Biochemist: The target is an HTH hxlR-type domain-containing protein: MEHYQKELQAIQDALHIVSGRWKMPIIALLCNGEFRYSELEKGLPKITPRMLSKELRDLEQNELVIRKVHQTLPVKVTYELADYGYTLVPLIIELTNWGLAHREKIMNEKHKTAQP

The starting design is a 74-residue minibinder: ESAAERFVREARRILEELRASSSGGSRESRRRARKALVDAFIKSHNELDDDEEDYVRFNGTVGLLFFRILPEIQ

Co-folded model of the target and the binder:
Amino acid sequence: MEHYQKELQAIQDALHIVSGRWKMPIIALLCNGEFRYSELEKGLPKITPRMLSKELRDLEQNELVIRKVHQTLPVKVTYELADYGYTLVPLIIELTNWGLAHREKIMNEKHKTAQP
Amino acid sequence: ESAAERFVREARRILEELRASSSGGSRESRRRARKALVDAFIKSHNELDDDEEDYVRFNGTVGLLFFRILPEIQ
Repeated sequence: MEHYQKELQAIQDALHIVSGRWKMPIIALLCNGEFRYSELEKGLPKITPRMLSKELRDLEQNELVIRKVHQTLPVKVTYELADYGYTLVPLIIELTNWGLAHREKIMNEKHKTAQP
Repeated sequence: ESAAERFVREARRILEELRASSSGGSRESRRRARKALVDAFIKSHNELDDDEEDYVRFNGTVGLLFFRILPEIQ
């Protein structure tokens, strides 16, 4: 009984990472390098500051984003994509492969759309 | 044209341009392509209506496709 609760939580955690309005676009921006908070905010004009702060904290807690404090004058804080985030890529590839095969099966035969 | 269809069209254009470039394997060309792909995704996301179901569907499809394509540029 307890291990099913653990599996449910694990599934919920994984789906949480790919769900919601803002995590994917924040991660996408960070694919271009490290950015300050204001630069992320400018890239996503519809996000509120409260929501951006919440999402960044959540992404940091999930080790998908790294928050850095630079010892510059003045002090600069930046966010960047963590290497751990790339461990999701094989899962996405497998989902895509399954979807392609499934679509081909459901469309009856792939030849019907390619024939004159 | 939907936001998803626009992203696919732009992504194809970006990849075709990268492959056609004589320096298509260079770090600089790949960086420019990555930036263009990110910009295309963000533009399409920013054009969505405020309906949560639109965002969830977009991120669960186009967002996954974005991350599927990204390794081909890097």

Where do they meet?

Structural biologist: Binder helices 2 and 3 cover a largely nonpolar, helical patch that includes the target's Trp22, Met24, Pro25, Ala28, Leu29, Cys31, Ile92 and Ile93. Target loops add the positively charged Arg21 and Lys46. Every structure and binding effect we discuss is computed, not measured.

Biochemist: Binder Val56, in helix 3, has no steady hold on the target. What's V56T likely to do to binding?

Structural biologist: Likely enhance it, so this variant becomes the running best. Threonine is similar in size and more polar, but it makes no lasting target contact either, leaving the gain unexplained.

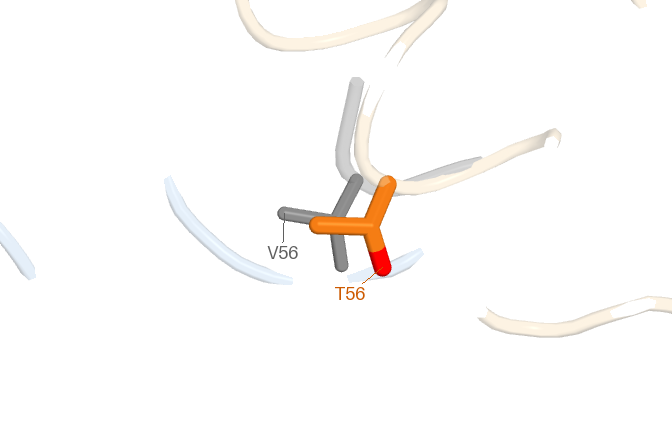
V56T, with no target residue near enough to draw; close-ups show old side chains gray, new ones orange and target residues blue. In every panel, a dashed line is a polar contact in that particular model; the text follows the consensus of the predictions, so the two can differ.

Biochemist: In binder helix 2, Lys35 grazes target Asn32, and Ile42 rests against target Pro25, Leu29 and Leu44. Predict the consequence of K35R/I42K for target engagement.

Structural biologist: Probably much weaker engagement, with no reliable placement of the binder. I suspect the cost of putting lysine's charge among nonpolar side chains, though neither replacement is tested alone.

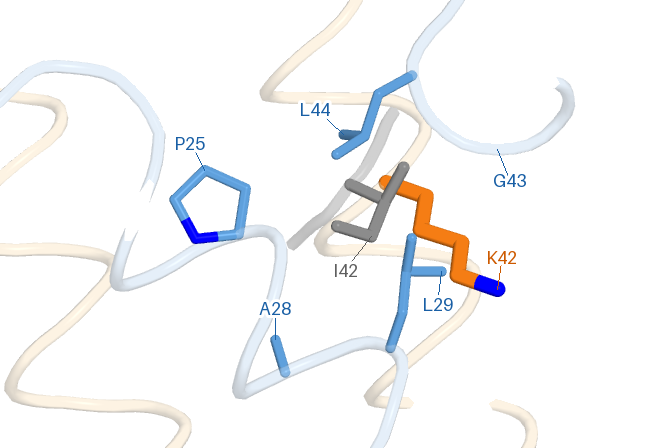
I42K laid onto the earlier design's pose, with target Pro25, Leu29 and Leu44.

Biochemist: Binder Phe67, in helix 3, lies against target Met24 and Ile27. Would you expect F67Y to destabilise the complex?

Structural biologist: Yes, likely severely. Tyrosine keeps those contacts and hydrogen-bonds to the target backbone at Met24 and Ala28, while binder Val38 loses target Leu29. The new bonds may not repay the cost of stripping water from the hydroxyl.

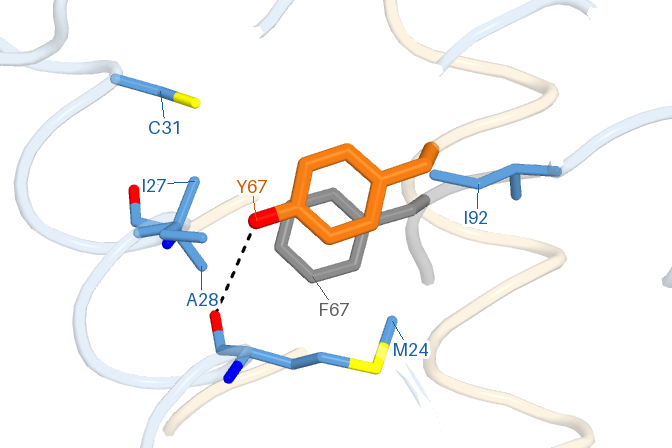
F67Y beside target Met24, Ile27 and Ala28.

Biochemist: In helix 3, binder Asn59 hydrogen-bonds to the backbone of target Gly20 and Arg21. It also touches target Met24, which binder Gly63 just brushes. Which direction does binding move with N59Q/G63F?

Structural biologist: Sharply downward in the prediction, and the bound arrangement becomes uncertain. The longer amide could miss its backbone partners, or the new ring could crowd target Met24.

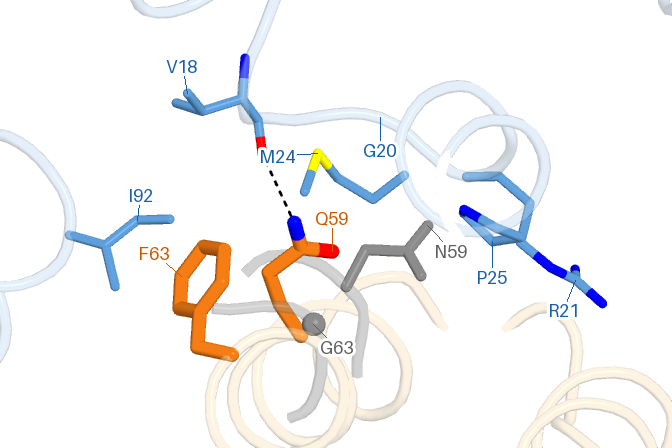
N59Q/G63F near target Gly20, Arg21 and Met24.

Biochemist: Back to binder Lys35, which only skims target Asn32. What's K35Q likely to do to binding?

Structural biologist: Likely diminish it. Glutamine sits more fully against Asn32, so the contacts don't explain the loss. Perhaps lysine's charge is useful here.

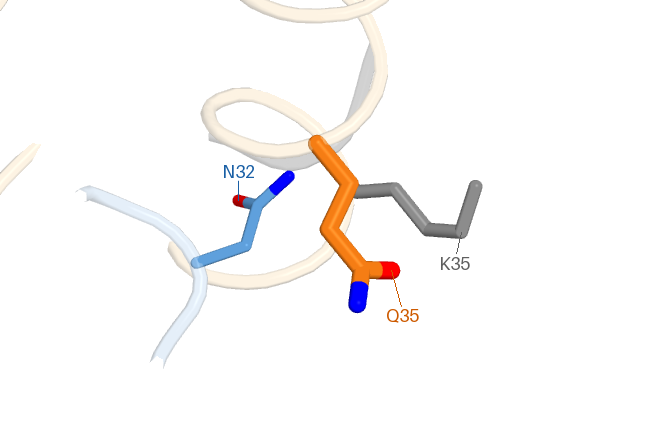
K35Q beside target Asn32.

Biochemist: Binder Gly24 sits in a loop, without a persistent target contact. Predict the consequence of G24P for engagement.

Structural biologist: Probably weaker engagement. Proline finds no target partner either, so the effect may be indirect: its ring forbids backbone angles that glycine allows.

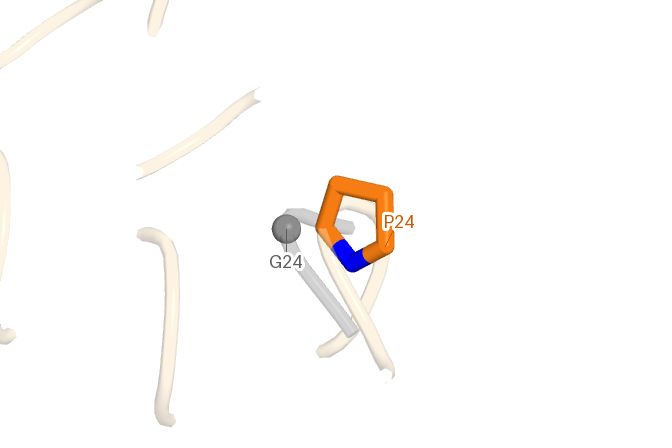
G24P, with no target residue close enough to show.

Biochemist: Binder Leu64, in helix 3, nestles against target Met24 and Ile92. Would you expect L64N to destabilise the complex?

Structural biologist: Yes, it is likely greatly destabilised, and no dependable binding geometry emerges. A polar amide is presumably a poor substitute for leucine between these greasy side chains.

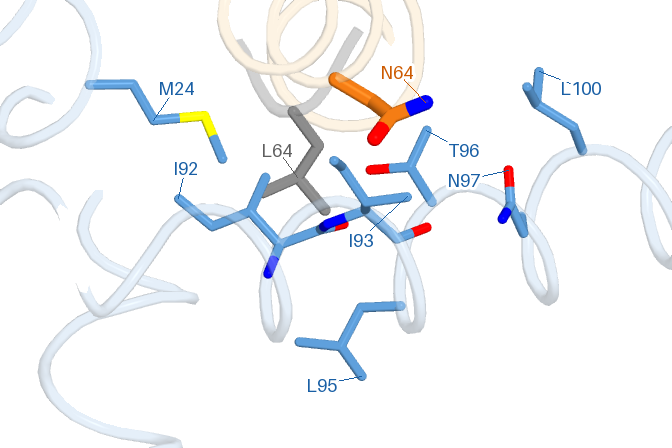
L64N among target Met24, Ile92, Ile93 and Thr96.

Biochemist: Return to binder Asn59 and its bonds to the backbone of target Gly20 and Arg21. Which direction does binding move with N59H?

Structural biologist: Predicted binding falls a long way. Histidine touches target Arg21, Met24 and Pro25, but those hydrogen bonds vanish. That suggests asparagine's precise reach matters more than simply filling the space.

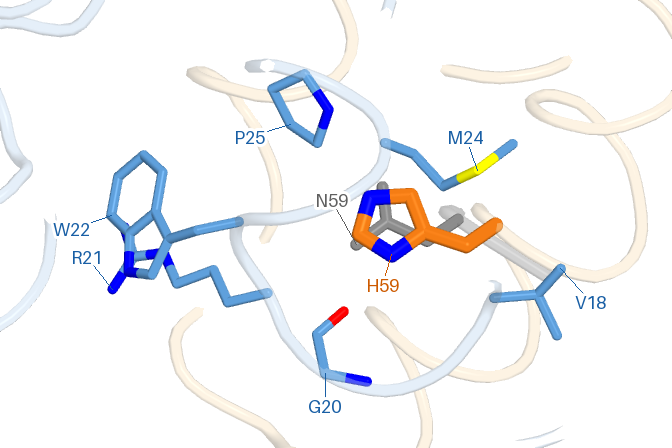
N59H with target Gly20, Arg21, Met24 and Pro25.

Biochemist: Binder Asn46, in helix 2, touches target Pro45 and hydrogen-bonds to target Gly43 and Lys46. Binder Arg68, in helix 3, leans on target Ile93 and Thr96. What do you predict for N46G/R68N?

Structural biologist: Probably far weaker engagement, without a trustworthy model of the complex. Glycine removes a bonding side chain and may loosen the helix, while asparagine lacks arginine's reach. Either could be responsible.

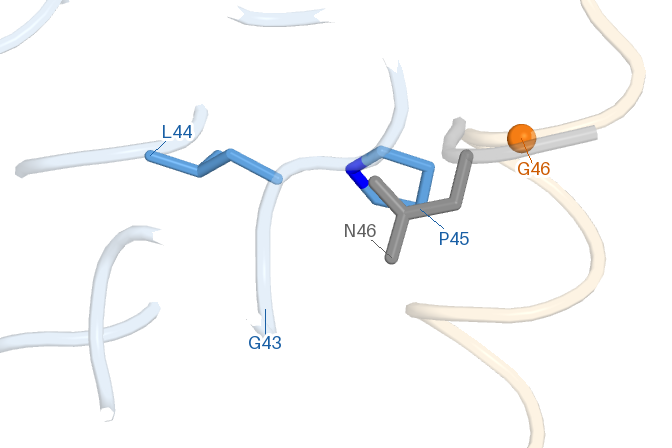
N46G beside target Gly43, Leu44 and Pro45.

Biochemist: Binder Ile42 meets target Pro25, Leu29 and Leu44. Would you expect I42L to destabilise the complex?

Structural biologist: Yes, likely by a lot. Leucine keeps target Pro25 and Leu29 but loses Leu44, and binder Val38 slips off target Leu29. Since the isomers have the same size, where the side chain branches seems to matter.

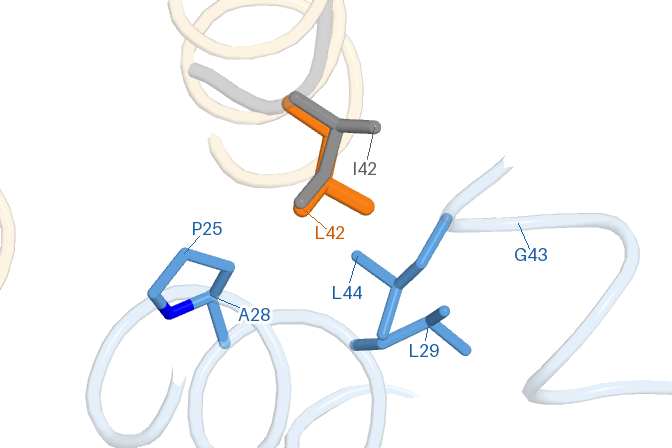
I42L with target Pro25, Leu29 and Leu44.

Biochemist: Binder Phe66, in helix 3, covers target Ala28 and Cys31. Which direction does binding move with F66L?

Structural biologist: Downward, as modelled. Leucine loses Cys31 and scarcely reaches Ala28, while binder Phe67 trades target Met24 for Gly85 and Tyr86. The broad ring probably helps seat this helix.

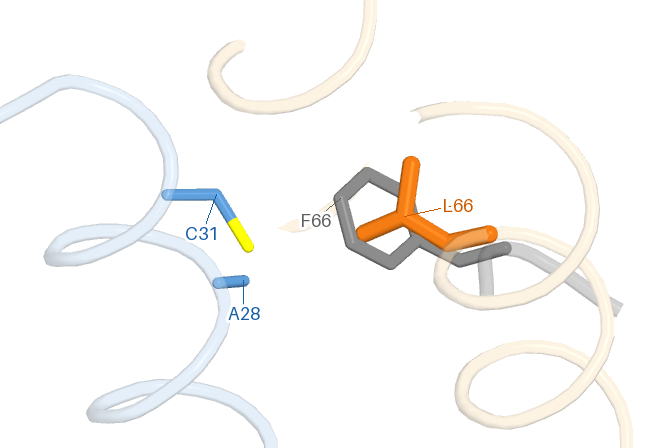
F66L beside target Ala28 and Cys31.

Biochemist: Starting from the same ring over target Ala28 and Cys31, what's F66D likely to do to binding?

Structural biologist: Likely diminish it greatly, leaving the binder's position unresolved. Aspartate presumably both gives up the ring's coverage and brings an unpartnered charge to a nonpolar surface.

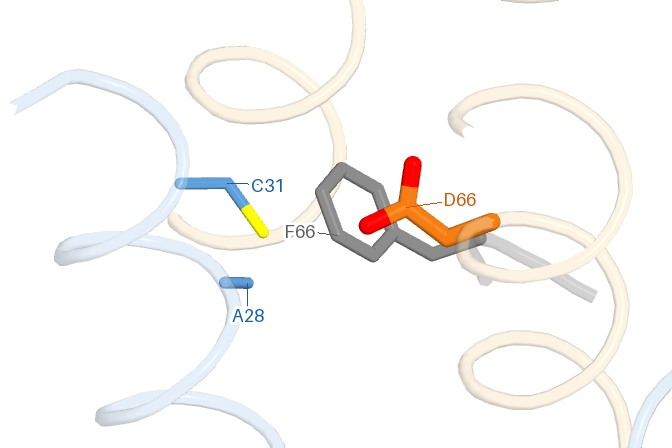
F66D beside target Ala28 and Cys31.

Biochemist: Binder Arg68 contacts target Ile93 and Thr96, and further along helix 3, Pro71 grazes target Val89. Predict the consequence of R68Q/P71W.

Structural biologist: Probably weaker engagement. Glutamine keeps Ile93 and hydrogen-bonds to Thr96, and tryptophan lies on target Tyr86 and Val89, but binder Val38 loses target Leu29. Added bulk might disturb the fit elsewhere, though I can't separate the replacements.

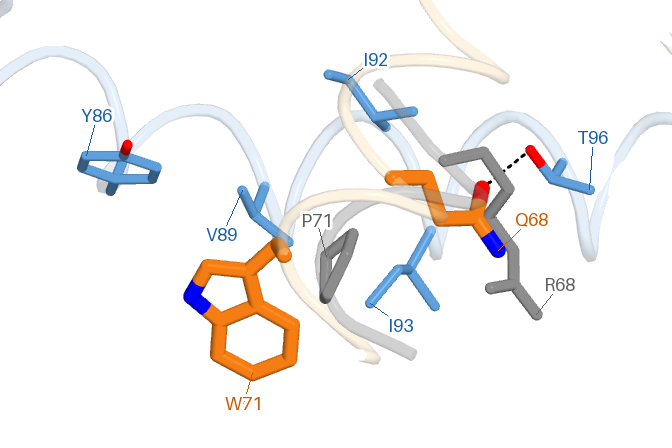
R68Q/P71W with target Tyr86, Val89, Ile93 and Thr96.

Biochemist: Binder Phe41, in helix 2, spans target Met24, Pro25 and Ala28. Would you expect F41I to destabilise the complex?

Structural biologist: Yes, the predicted loss is large, with no convincing docked arrangement. A branched aliphatic side chain probably cannot reproduce the ring's flat contact surface.

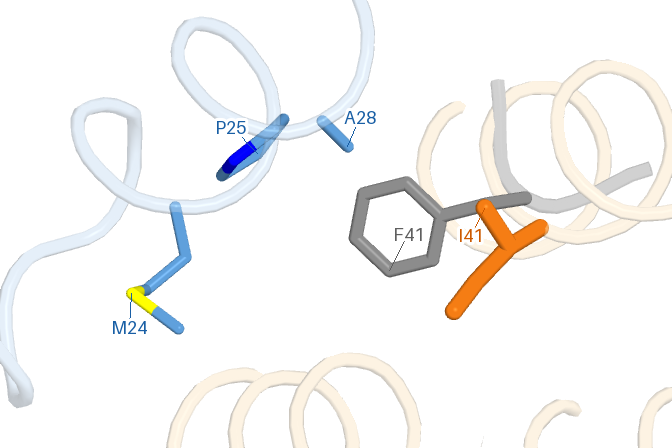
F41I with target Met24, Pro25 and Ala28.

Biochemist: And which direction does binding move when F41V replaces that ring on target Met24, Pro25 and Ala28?

Structural biologist: Downward in the prediction, though less steeply. Valine only brushes Ala28, and binder Asn59 loses its bond to target Arg21. Losing the ring plausibly hurts both variants, but the contacts don't tell us why smaller valine fares better than isoleucine.

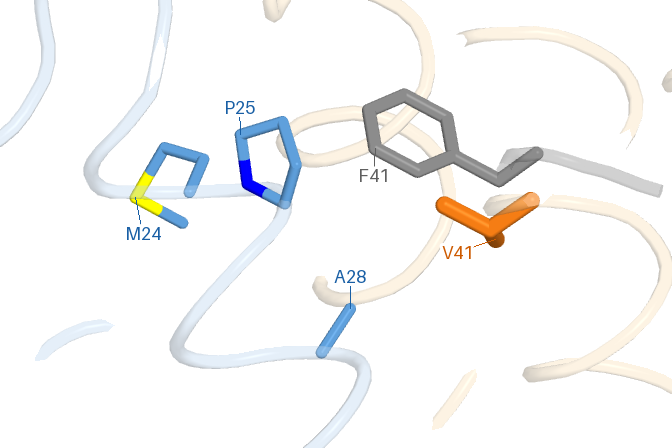
F41V with target Met24, Pro25 and Ala28.

Biochemist: In binder helix 3, Arg68 lies along target Ile93 and Thr96, and Leu70 touches target Cys31. What's R68G/L70Y likely to do to binding?

Structural biologist: Likely diminish it severely. Tyrosine contacts and hydrogen-bonds to target Cys31 and Tyr86, but glycine holds nothing. Lost arginine contacts, a more flexible helix or tyrosine's bulk could outweigh those bonds.

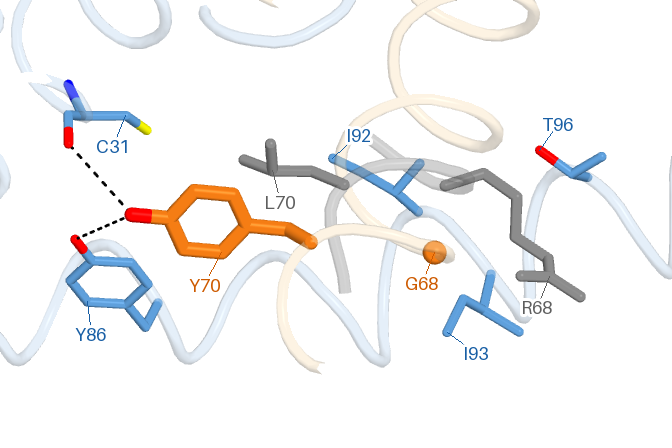
R68G/L70Y with target Cys31, Tyr86, Ile93 and Thr96.

Biochemist: Take binder Phe41 again, against target Met24, Pro25 and Ala28. Predict the consequence of F41D for engagement.

Structural biologist: Probably much weaker engagement, and the binder cannot be placed with any certainty. Burying a short carboxylate against those nonpolar residues is likely costly.

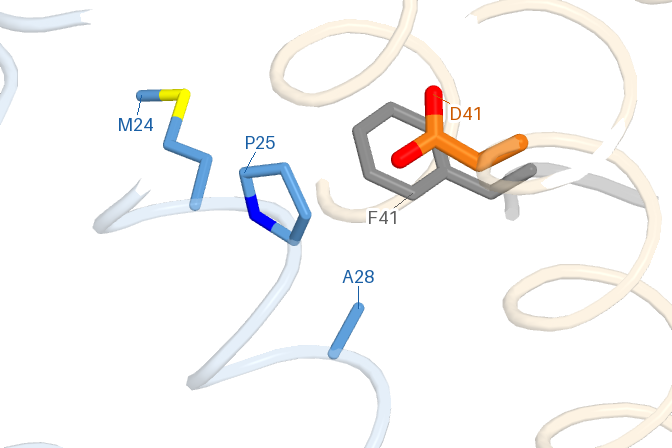
F41D laid onto the earlier design's pose, with target Met24, Pro25 and Ala28.

Biochemist: Binder His45, in helix 2, hydrogen-bonds to target Arg21's backbone and touches target Trp22 and Pro25. Would you expect H45F to destabilise the complex?

Structural biologist: No, the complex is likely stabilised, and H45F joins V56T in the running best. Phenylalanine gives up the bond but fits against target Arg21, Trp22, Pro25 and Leu44. A nonpolar ring apparently suits this spot enough to offset losses elsewhere, including binder Ile42's contact with Leu44.

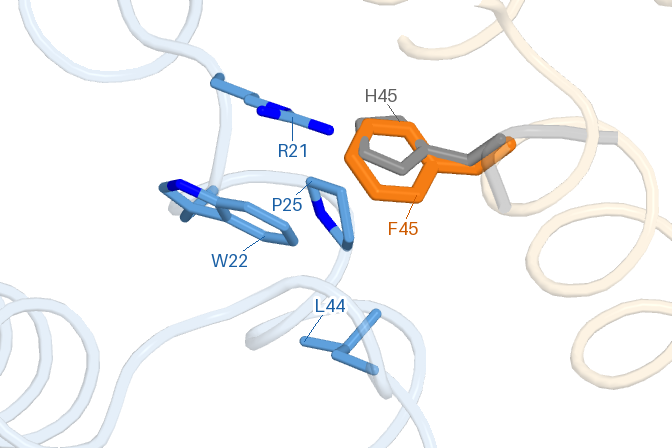
H45F among target Arg21, Trp22, Pro25 and Leu44.

Biochemist: Binder Arg34, in helix 2, hydrogen-bonds to the backbone of target Cys31, a residue that binder Leu70 also touches. Which direction does binding move with R34A/L70M?

Structural biologist: Upward, by prediction, making this the running best. Alanine loses the bond and just skims target Asn32, while methionine stays on Cys31. Alanine's preference for helices or methionine's flexibility might help, but neither can take the credit alone.

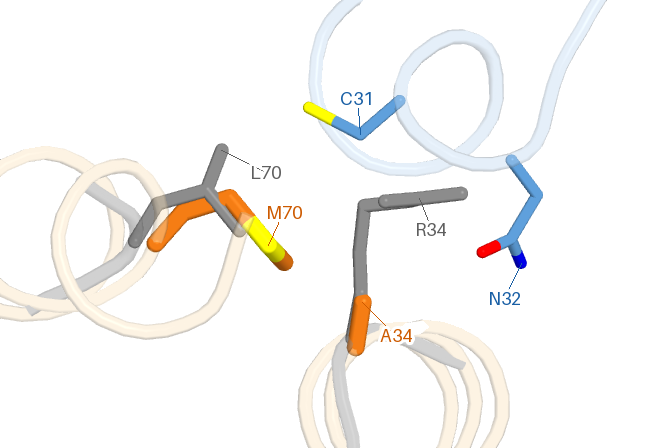
R34A/L70M beside target Cys31 and Asn32.

Biochemist: Which design is best overall?

Structural biologist: The one carrying R34A/H45F/V56T/L70M, predicted to bind far better than the start, with a confidently modelled interface: ESAAERFVREARRILEELRASSSGGSRESRRRAAKALVDAFIKSFNELDDDEEDYTRFNGTVGLLFFRIMPEIQ

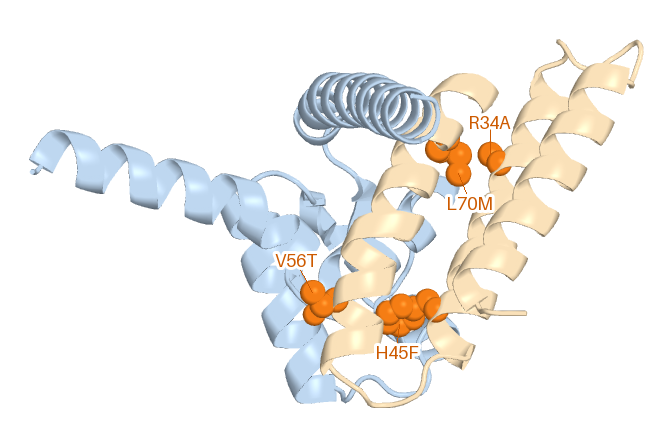
The final complex, with the target pale blue, the binder pale orange and side chains that differ from the start as orange spheres.

Biochemist: So what does this target want from a binder?

Structural biologist: The predictions favor a closely fitted nonpolar face. That means phenylalanines at binder positions 41, 45, 66 and 67 over the target stretch from Trp22 to Cys31, isoleucine at 42 against target Pro25 and Leu29, and leucine at 64 against target Met24 and Ile92. They also favor binder Asn59 for bonding to the target backbone, along with Thr56 and the Ala34 and Met70 pair. Binder Asp50 keeps salt bridges to target Arg21 and Lys46, though no variant tests it.

They disfavor added charge or polarity on the nonpolar face, aliphatic substitutes for the rings at 41 and 66, and proline at binder position 24. Keeping binder Lys35, Asn46 and Arg68 looks prudent, although the latter two change only alongside other replacements. Above all, extra hydrogen bonds do not guarantee stronger predicted binding; matching the target's shape appears to count for more.